# Mutating a minibinder against a bacterial protein-tyrosine phosphatase

The target is a protein-tyrosine phosphatase from Acetanaerobacterium elongatum. The site spans a helical stretch of the target, including T92, N95, M96, E98, A99 and L100, and nearby loop residues such as L44, D45, M74, V75 and P102. All structures and binding effects described here are calculated, and none is measured.

Target sequence: MDMKKILFVCTGNTCRSPMAQGLCQKYISENALVGQFGCASAGLDVKKGARISENALIVMNEIGVDMSSHRAKMVTAEMMQEADCVFTMSSTHKNMLEALFPKDANKIRVLGHPIFDPYGQNLEFYRFSRDSLKDKVYTAMDEFREDLARQKALEEEEQHKAELFGGIYGRYY

Starting binder sequence: MSDEEEDRRAAEAWRRAERLAEANPSSEPARRIIRIMRLFDRALRRLAEQGMSDEEKRAARRRLYRIFEQMVREAQ

The predicted pose of the binder on its target:
């Protein structure tokens, strides 16, 4: 059984999307979901290898999430194909990804109402952005898990029907 | 709209963004527009390298320029 893969996308992959990735990692740990979900982040216009912003690193450390090993990455077709769900920081990000990767459009979702870009702002604004992102990430993960549970229930119902109709009685239809 | 008309519209949108960024280059709107231009330059280069058909690439390029135009308007 393969792990479900969550991808967070913003522009530079140095502020919003690595913070969202870290919050998703925290969610996974807190809910005993290690091994079932994995998360990553990427950007649409990236300086390859850039570190997470200093203020983002600080505010994530305040809640026990260490993003010091994060290196900014451009979103790739492989990442889009492998992801089970892609969360974007804005509808603009979603629309751009849909244009670039139209076969993956059905898995792209906006992460709630706008996640303001904290770039260039003071530490207090980064804390506000972190807390807003946490609420959005946690809600989005709850919703995605509910969707997966609904899909599984429907698949089990269809399999049960197939077993009923495919067994002793299926030969007569 | 024909492919030629779409090409002219795209070129005009790009030139307009350049003029806006150059008018007051230290202003916040100009900085936002410069960031938008870099973002779309990267996206258009990525699109050109994709394994899509030429028709699919043209459709995606039209969508990208519509987004570009909107973002530049909002950045002012």

The binder has 76 residues and meets the target through helix 2 (L39, F40, R42, A43, R46 and Q50), the following loop (M52) and helix 3 (R63, L64, I67 and M71). Every mutation is made in the binder. Each trial is built on the running best, initially the starting design, and compared with it. Mutations carry forward only when their variant becomes the running best.

## Trial 1: R63Y

R63Y is predicted to be severely damaging. In helix 3, R63 lies against target E98 and A99 and forms a salt bridge with E98. With tyrosine there, the calculation cannot place the binder reliably. A neutral, rigid ring offers neither the charge nor the flexibility of arginine, which probably matters beside a glutamate.

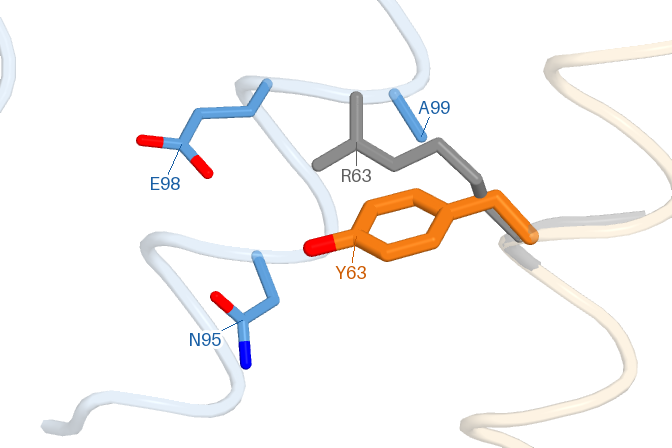
R63Y near target N95, E98 and A99, with the variant laid onto the earlier design's pose, the old side chain gray, the new one orange and target residues blue. Dashes in these pictures mark polar contacts in a single prediction; a bond that most other predictions lack is treated as absent in the text.

## Trial 2: L39I and A43F

Computed binding goes down sharply with L39I and A43F, both in helix 2. L39 rests on target L44 and M96, whereas isoleucine meets D45 instead. Phenylalanine extends position 43 from target L100 to L44 and M96 as well, while binder R63 stops nestling against E98. The ring may crowd into the space that L39 fills, though the two mutations cannot be judged separately.

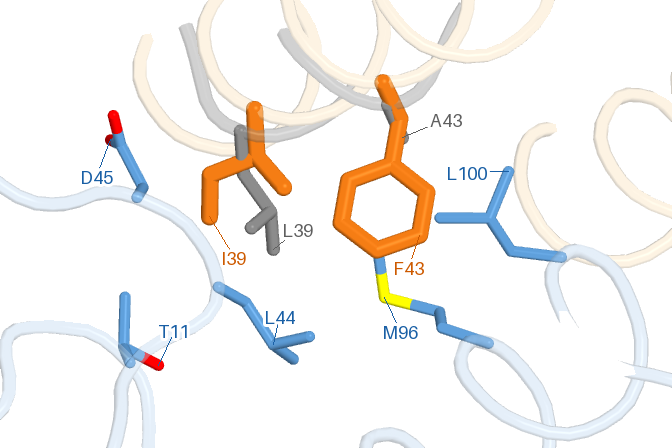
L39I and A43F with target T11, L44, D45, M96 and L100.

## Trial 3: F40W and R63F

The calculation strongly disfavors F40W with R63F. Binder F40, in helix 2, covers target M96, and R63 pairs with E98, but the variant has no dependable bound arrangement. An aromatic ring at 63 again removes the positive charge. That may be explanation enough, so little can be concluded about tryptophan at 40.

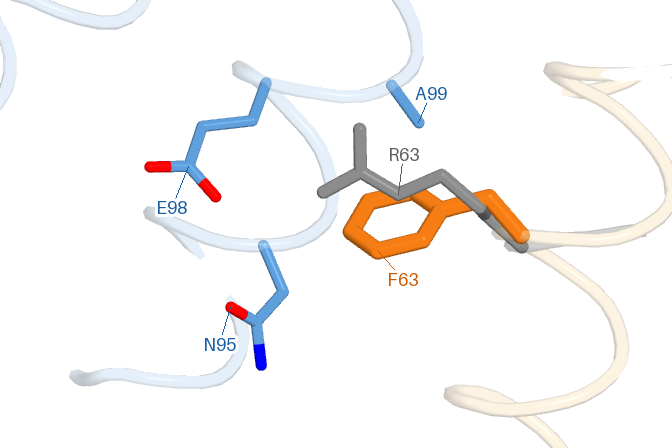
R63F beside target N95, E98 and A99.

## Trial 4: R38M and L64R

R38M with L64R underperforms in silico. R38, in helix 2, only grazes target D45, while L64, in helix 3, sits against M96 and A99. Neither replacement holds a lasting contact, and the binder shifts. Its R32 and I36 now reach target T92 and its L39 reaches T11, but it loses hydrogen bonds to the V75 and L100 backbones and the contact with P102. A charge introduced against a nonpolar surface is a plausible cause of the shift.

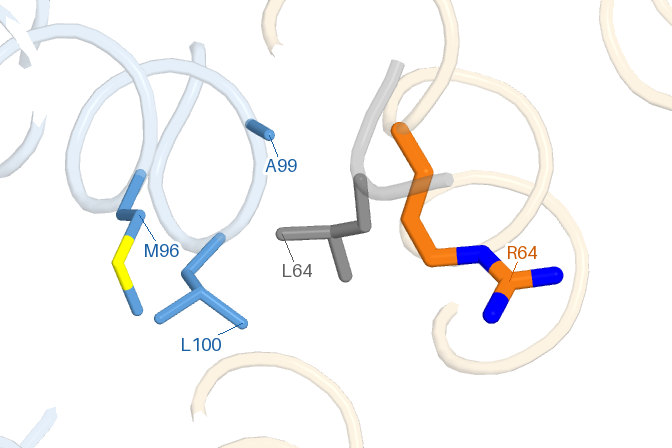
L64R with target M96, A99 and L100.

## Trial 5: Q50V and I67D

With Q50V and I67D, computed binding falls steeply. Q50, in helix 2, donates a hydrogen bond to the target L100 backbone, and I67, in helix 3, lies across N95 and M96. No trustworthy complex emerges for the variant. Valine cannot make that hydrogen bond, and aspartate would be costly to bury against methionine, so either could contribute.

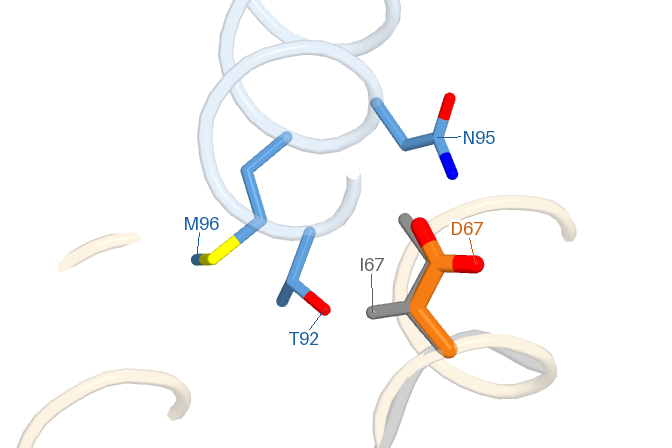
I67D near target T92, N95 and M96, with the variant laid onto the earlier design's pose.

## Trial 6: Q50L and M52Y

The pair Q50L and M52Y is favored by the calculation. Leucine gives up the glutamine's hydrogen bond to the target L100 backbone and settles against F101. In the loop, tyrosine trades the methionine's contact with P102 for a hydrogen bond to that same backbone. The pair thus appears to add hydrophobic contact while keeping the backbone satisfied. Binder R63 also gains a hydrogen bond to the E98 backbone, although L64 loses touch with M96. This variant becomes the running best.

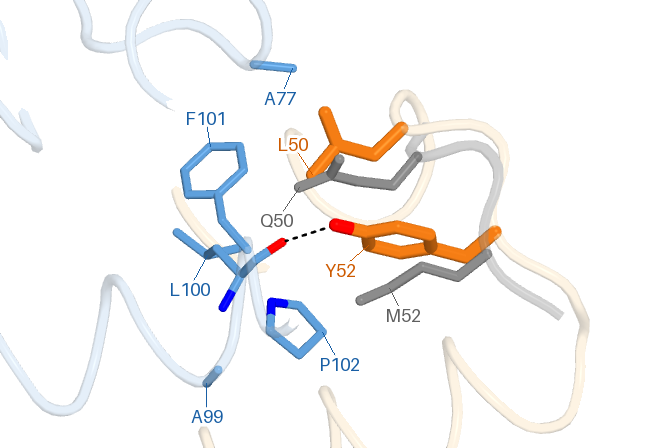
Q50L and M52Y with target A77, A99, L100, F101 and P102.

## Trial 7: L47M and I67S

L47M with I67S underperforms badly in silico. At position 47 in helix 2, leucine and methionine alike merely brush target L100. The larger change is at 67, where isoleucine covers N95 and M96 but serine hardly reaches N95. Binder R63 also loses its backbone hydrogen bond and close fit with E98. A small polar residue probably leaves helix 3 poorly supported.

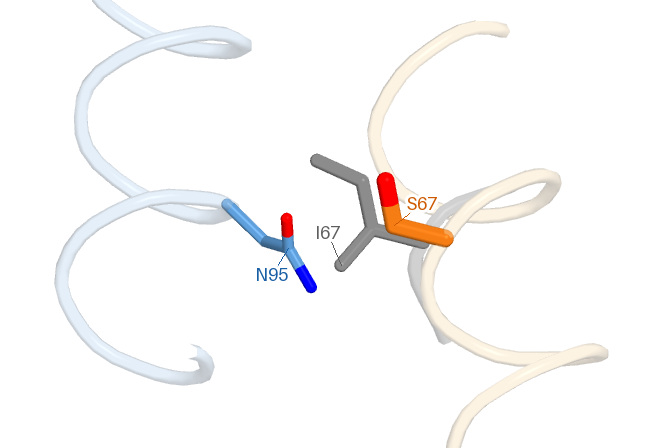
I67S and target N95, with the old binder laid onto the new pose.

## Trial 8: L39V and A43F

Combining L39V with A43F is predicted to be highly damaging. In the running best, L39 bridges target L44 and M96, and A43 lightly touches M96 and L100. The variant cannot be positioned with any certainty. As in trial 2, a β-branched residue at 39 accompanies a large ring at 43, so lost reach and crowding both remain possible causes.

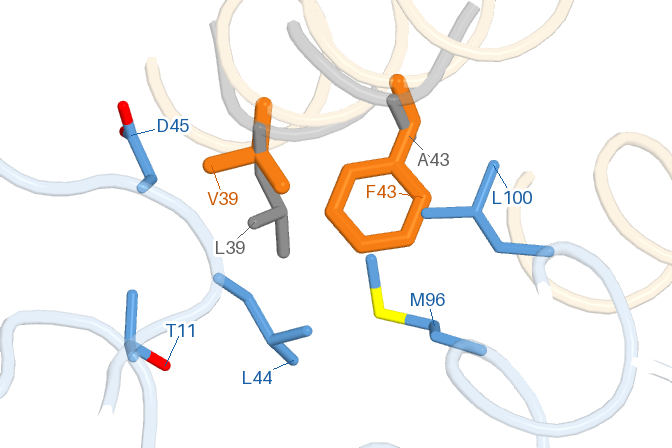
L39V and A43F with target T11, L44, D45, M96 and L100.

## Trial 9: R42Y and A43V

R42Y and A43V send computed binding far down. In helix 2, R42 forms a salt bridge with target D45, hydrogen bonds to the V46 backbone and leans on M74. Tyrosine still touches D45 and M74 but makes neither polar interaction. Valine at 43 meets L100 more fully than alanine does. D45 may suffer from being covered without a polar partner, and valine may fit the helix poorly.

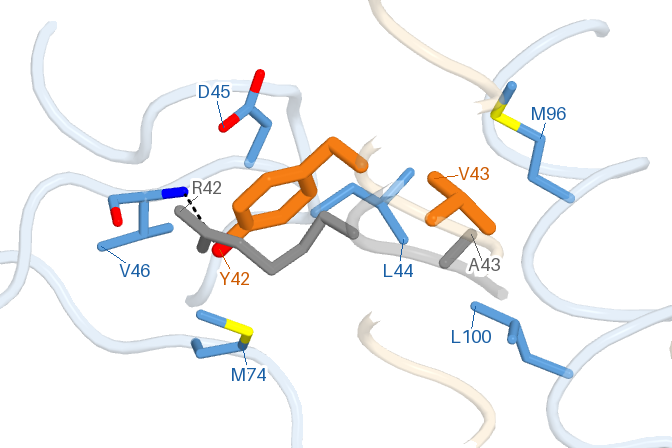
R42Y and A43V with target L44, D45, V46, M74, M96 and L100.

## Trial 10: L64I

Alone, L64I is strongly disfavored by the calculation. L64 rests on target A99, and its isomer leaves the binder without a credible placement. Size and hydrophobicity are essentially unchanged, which points to shape. Isoleucine branches next to the backbone and may sit awkwardly in helix 3, although the contacts do not reveal the cause.

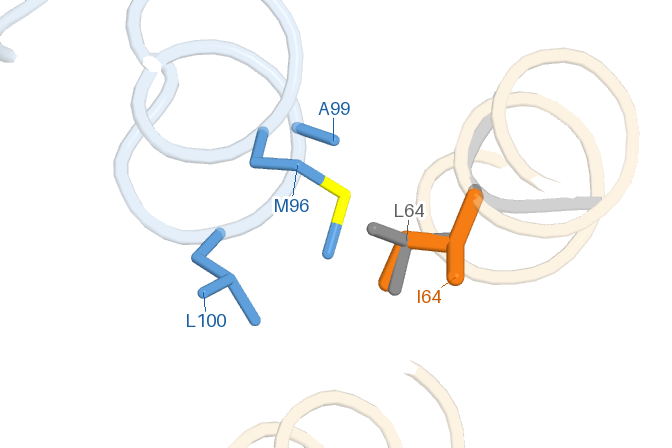
L64I with target M96, A99 and L100.

## Trial 11: A43M and L47F

In silico, A43M with L47F underperforms by a wide margin. Both helix 2 positions turn glancing contacts into fuller ones, methionine with target M96 and phenylalanine with L100. Binder L39 and M71 also gain contacts, with D45 and M96 respectively. However, R42 leaves target M74, R46 loses its hydrogen bond to the V75 backbone, and R63 draws back from E98. Extra bulk in the middle may unseat the surrounding interface.

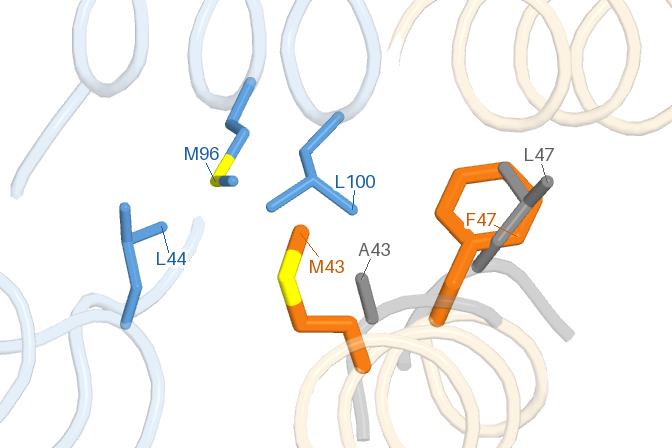
A43M and L47F with target L44, M96 and L100.

## Trial 12: L39N and R42G

Computed binding drops greatly under L39N and R42G. Asparagine retains target M96 but loses L44, and glycine only skims L44 and D45, giving up the arginine's polar interactions. Binder R45 takes over the salt bridge with target D45, while R63 abandons E98 for A99 and P102. That substitute bridge seems unable to offset a polar residue at 39 and a helix-destabilizing glycine at 42.

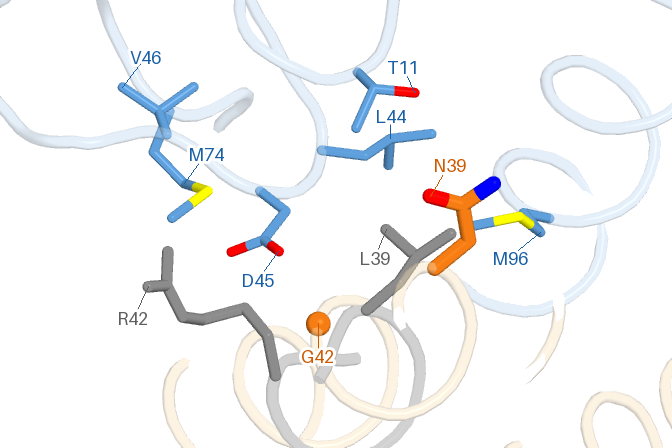
L39N and R42G with target T11, L44, D45, V46, M74 and M96.

## Trial 13: R42S

R42S is predicted to be advantageous. The arginine's salt bridge to target D45 and its contacts with V46 and M74 disappear. Serine instead fits against D45 and hydrogen bonds both to it and to the L44 backbone, while binder L64 regains M96. The position evidently does not need a charge. A short hydroxyl side chain seems to satisfy this loop at close range, with bonds that neither tyrosine nor glycine makes. R42S joins the running best.

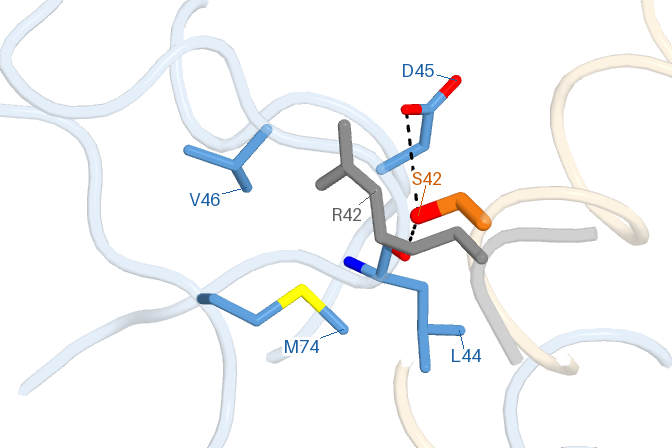
R42S with target L44, D45, V46 and M74.

## Trial 14: L39W and M71A

The calculation heavily disfavors L39W together with M71A. L39 lies on target L44 and M96, and M71, in helix 3, lies on T92. After the change, the binding geometry is too uncertain to interpret. Tryptophan may be too large for the first position and alanine too short for the second.

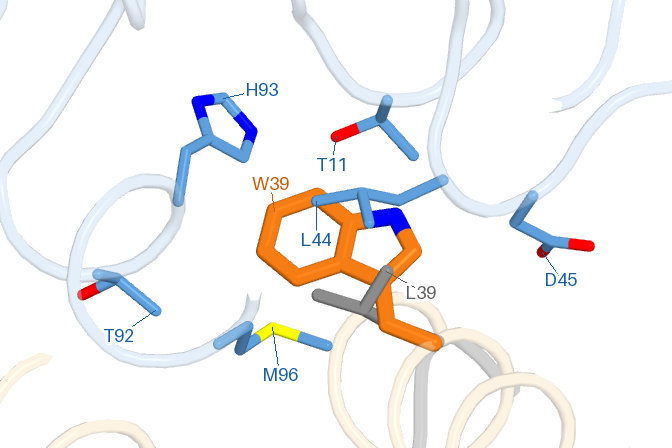
L39W with target T11, L44, D45, T92, H93 and M96.

## Trial 15: Y52W and I67Q

Y52W plus I67Q is predicted to be very damaging. Y52 hydrogen bonds to the target L100 backbone and I67 covers N95 and M96, but the variant yields no convincing complex. Tryptophan lacks the tyrosine hydroxyl, and glutamine, like aspartate and serine earlier, makes position 67 polar. Either may be responsible.

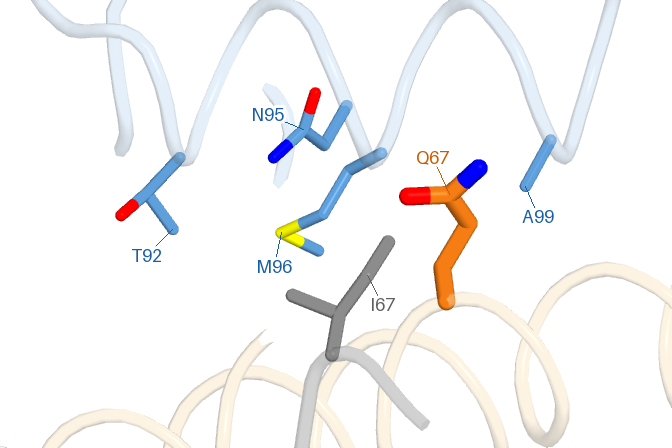
I67Q with target T92, N95, M96 and A99.

## Trial 16: R46L and M71L

R46L with M71L outperforms the running best in silico. In helix 2, R46 lies against target M74, and leucine keeps that contact while adding F101. At 71, leucine meets T92 just as methionine does. The visible gain is at 46, where a nonpolar side chain suits methionine and phenylalanine neighbors, but neither mutation is tested alone. Both are kept.

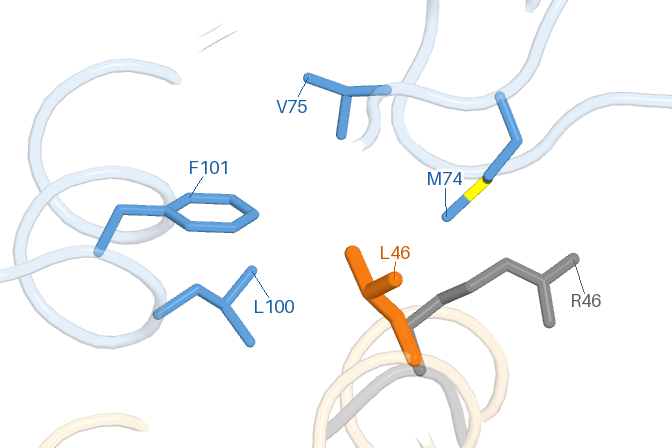
R46L with target M74, V75, L100 and F101.

## The final design

The best design overall carries R42S, R46L, Q50L, M52Y and M71L. It is strongly favored over the starting design by the calculation, and its interface is predicted with confidence.

Final binder sequence: MSDEEEDRRAAEAWRRAERLAEANPSSEPARRIIRIMRLFDSALRLLAELGYSDEEKRAARRRLYRIFEQLVREAQ

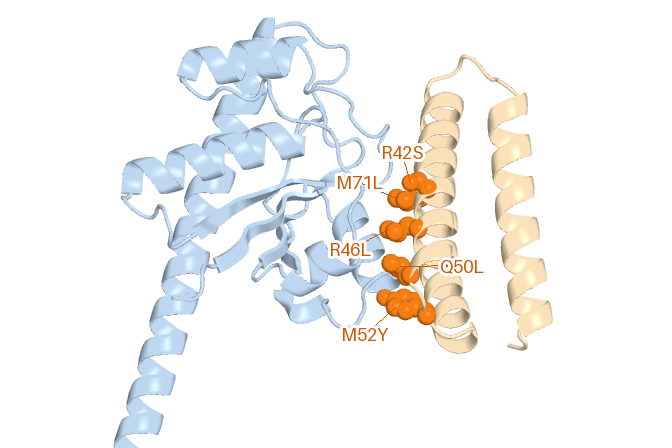
The final complex, with the target pale blue, the binder pale orange and the side chains that differ from the start as orange spheres.

## What this target wants from a binder

The predictions favor a closely fitted hydrophobic center, with binder L39, F40, L64 and I67 gathered around target M96. Leucines extend this surface: binder L47 to target L100, L46 to M74 and F101, L50 to F101, and L71 to T92.

Around that surface, they favor hydrogen bonds to the target backbone: serine at 42 to L44, tyrosine at 52 to L100, and arginine at 63 to E98. A salt bridge to D45 appears dispensable.

The clearest things to avoid, each tested alone, are tyrosine at 63 and isoleucine at 64. Variants that replace L39, enlarge A43, put arginine at 64 or make 67 polar are also all disfavored, although each carries a second mutation. The calculations suggest preserving the shape of the center and seeking gains at its edges.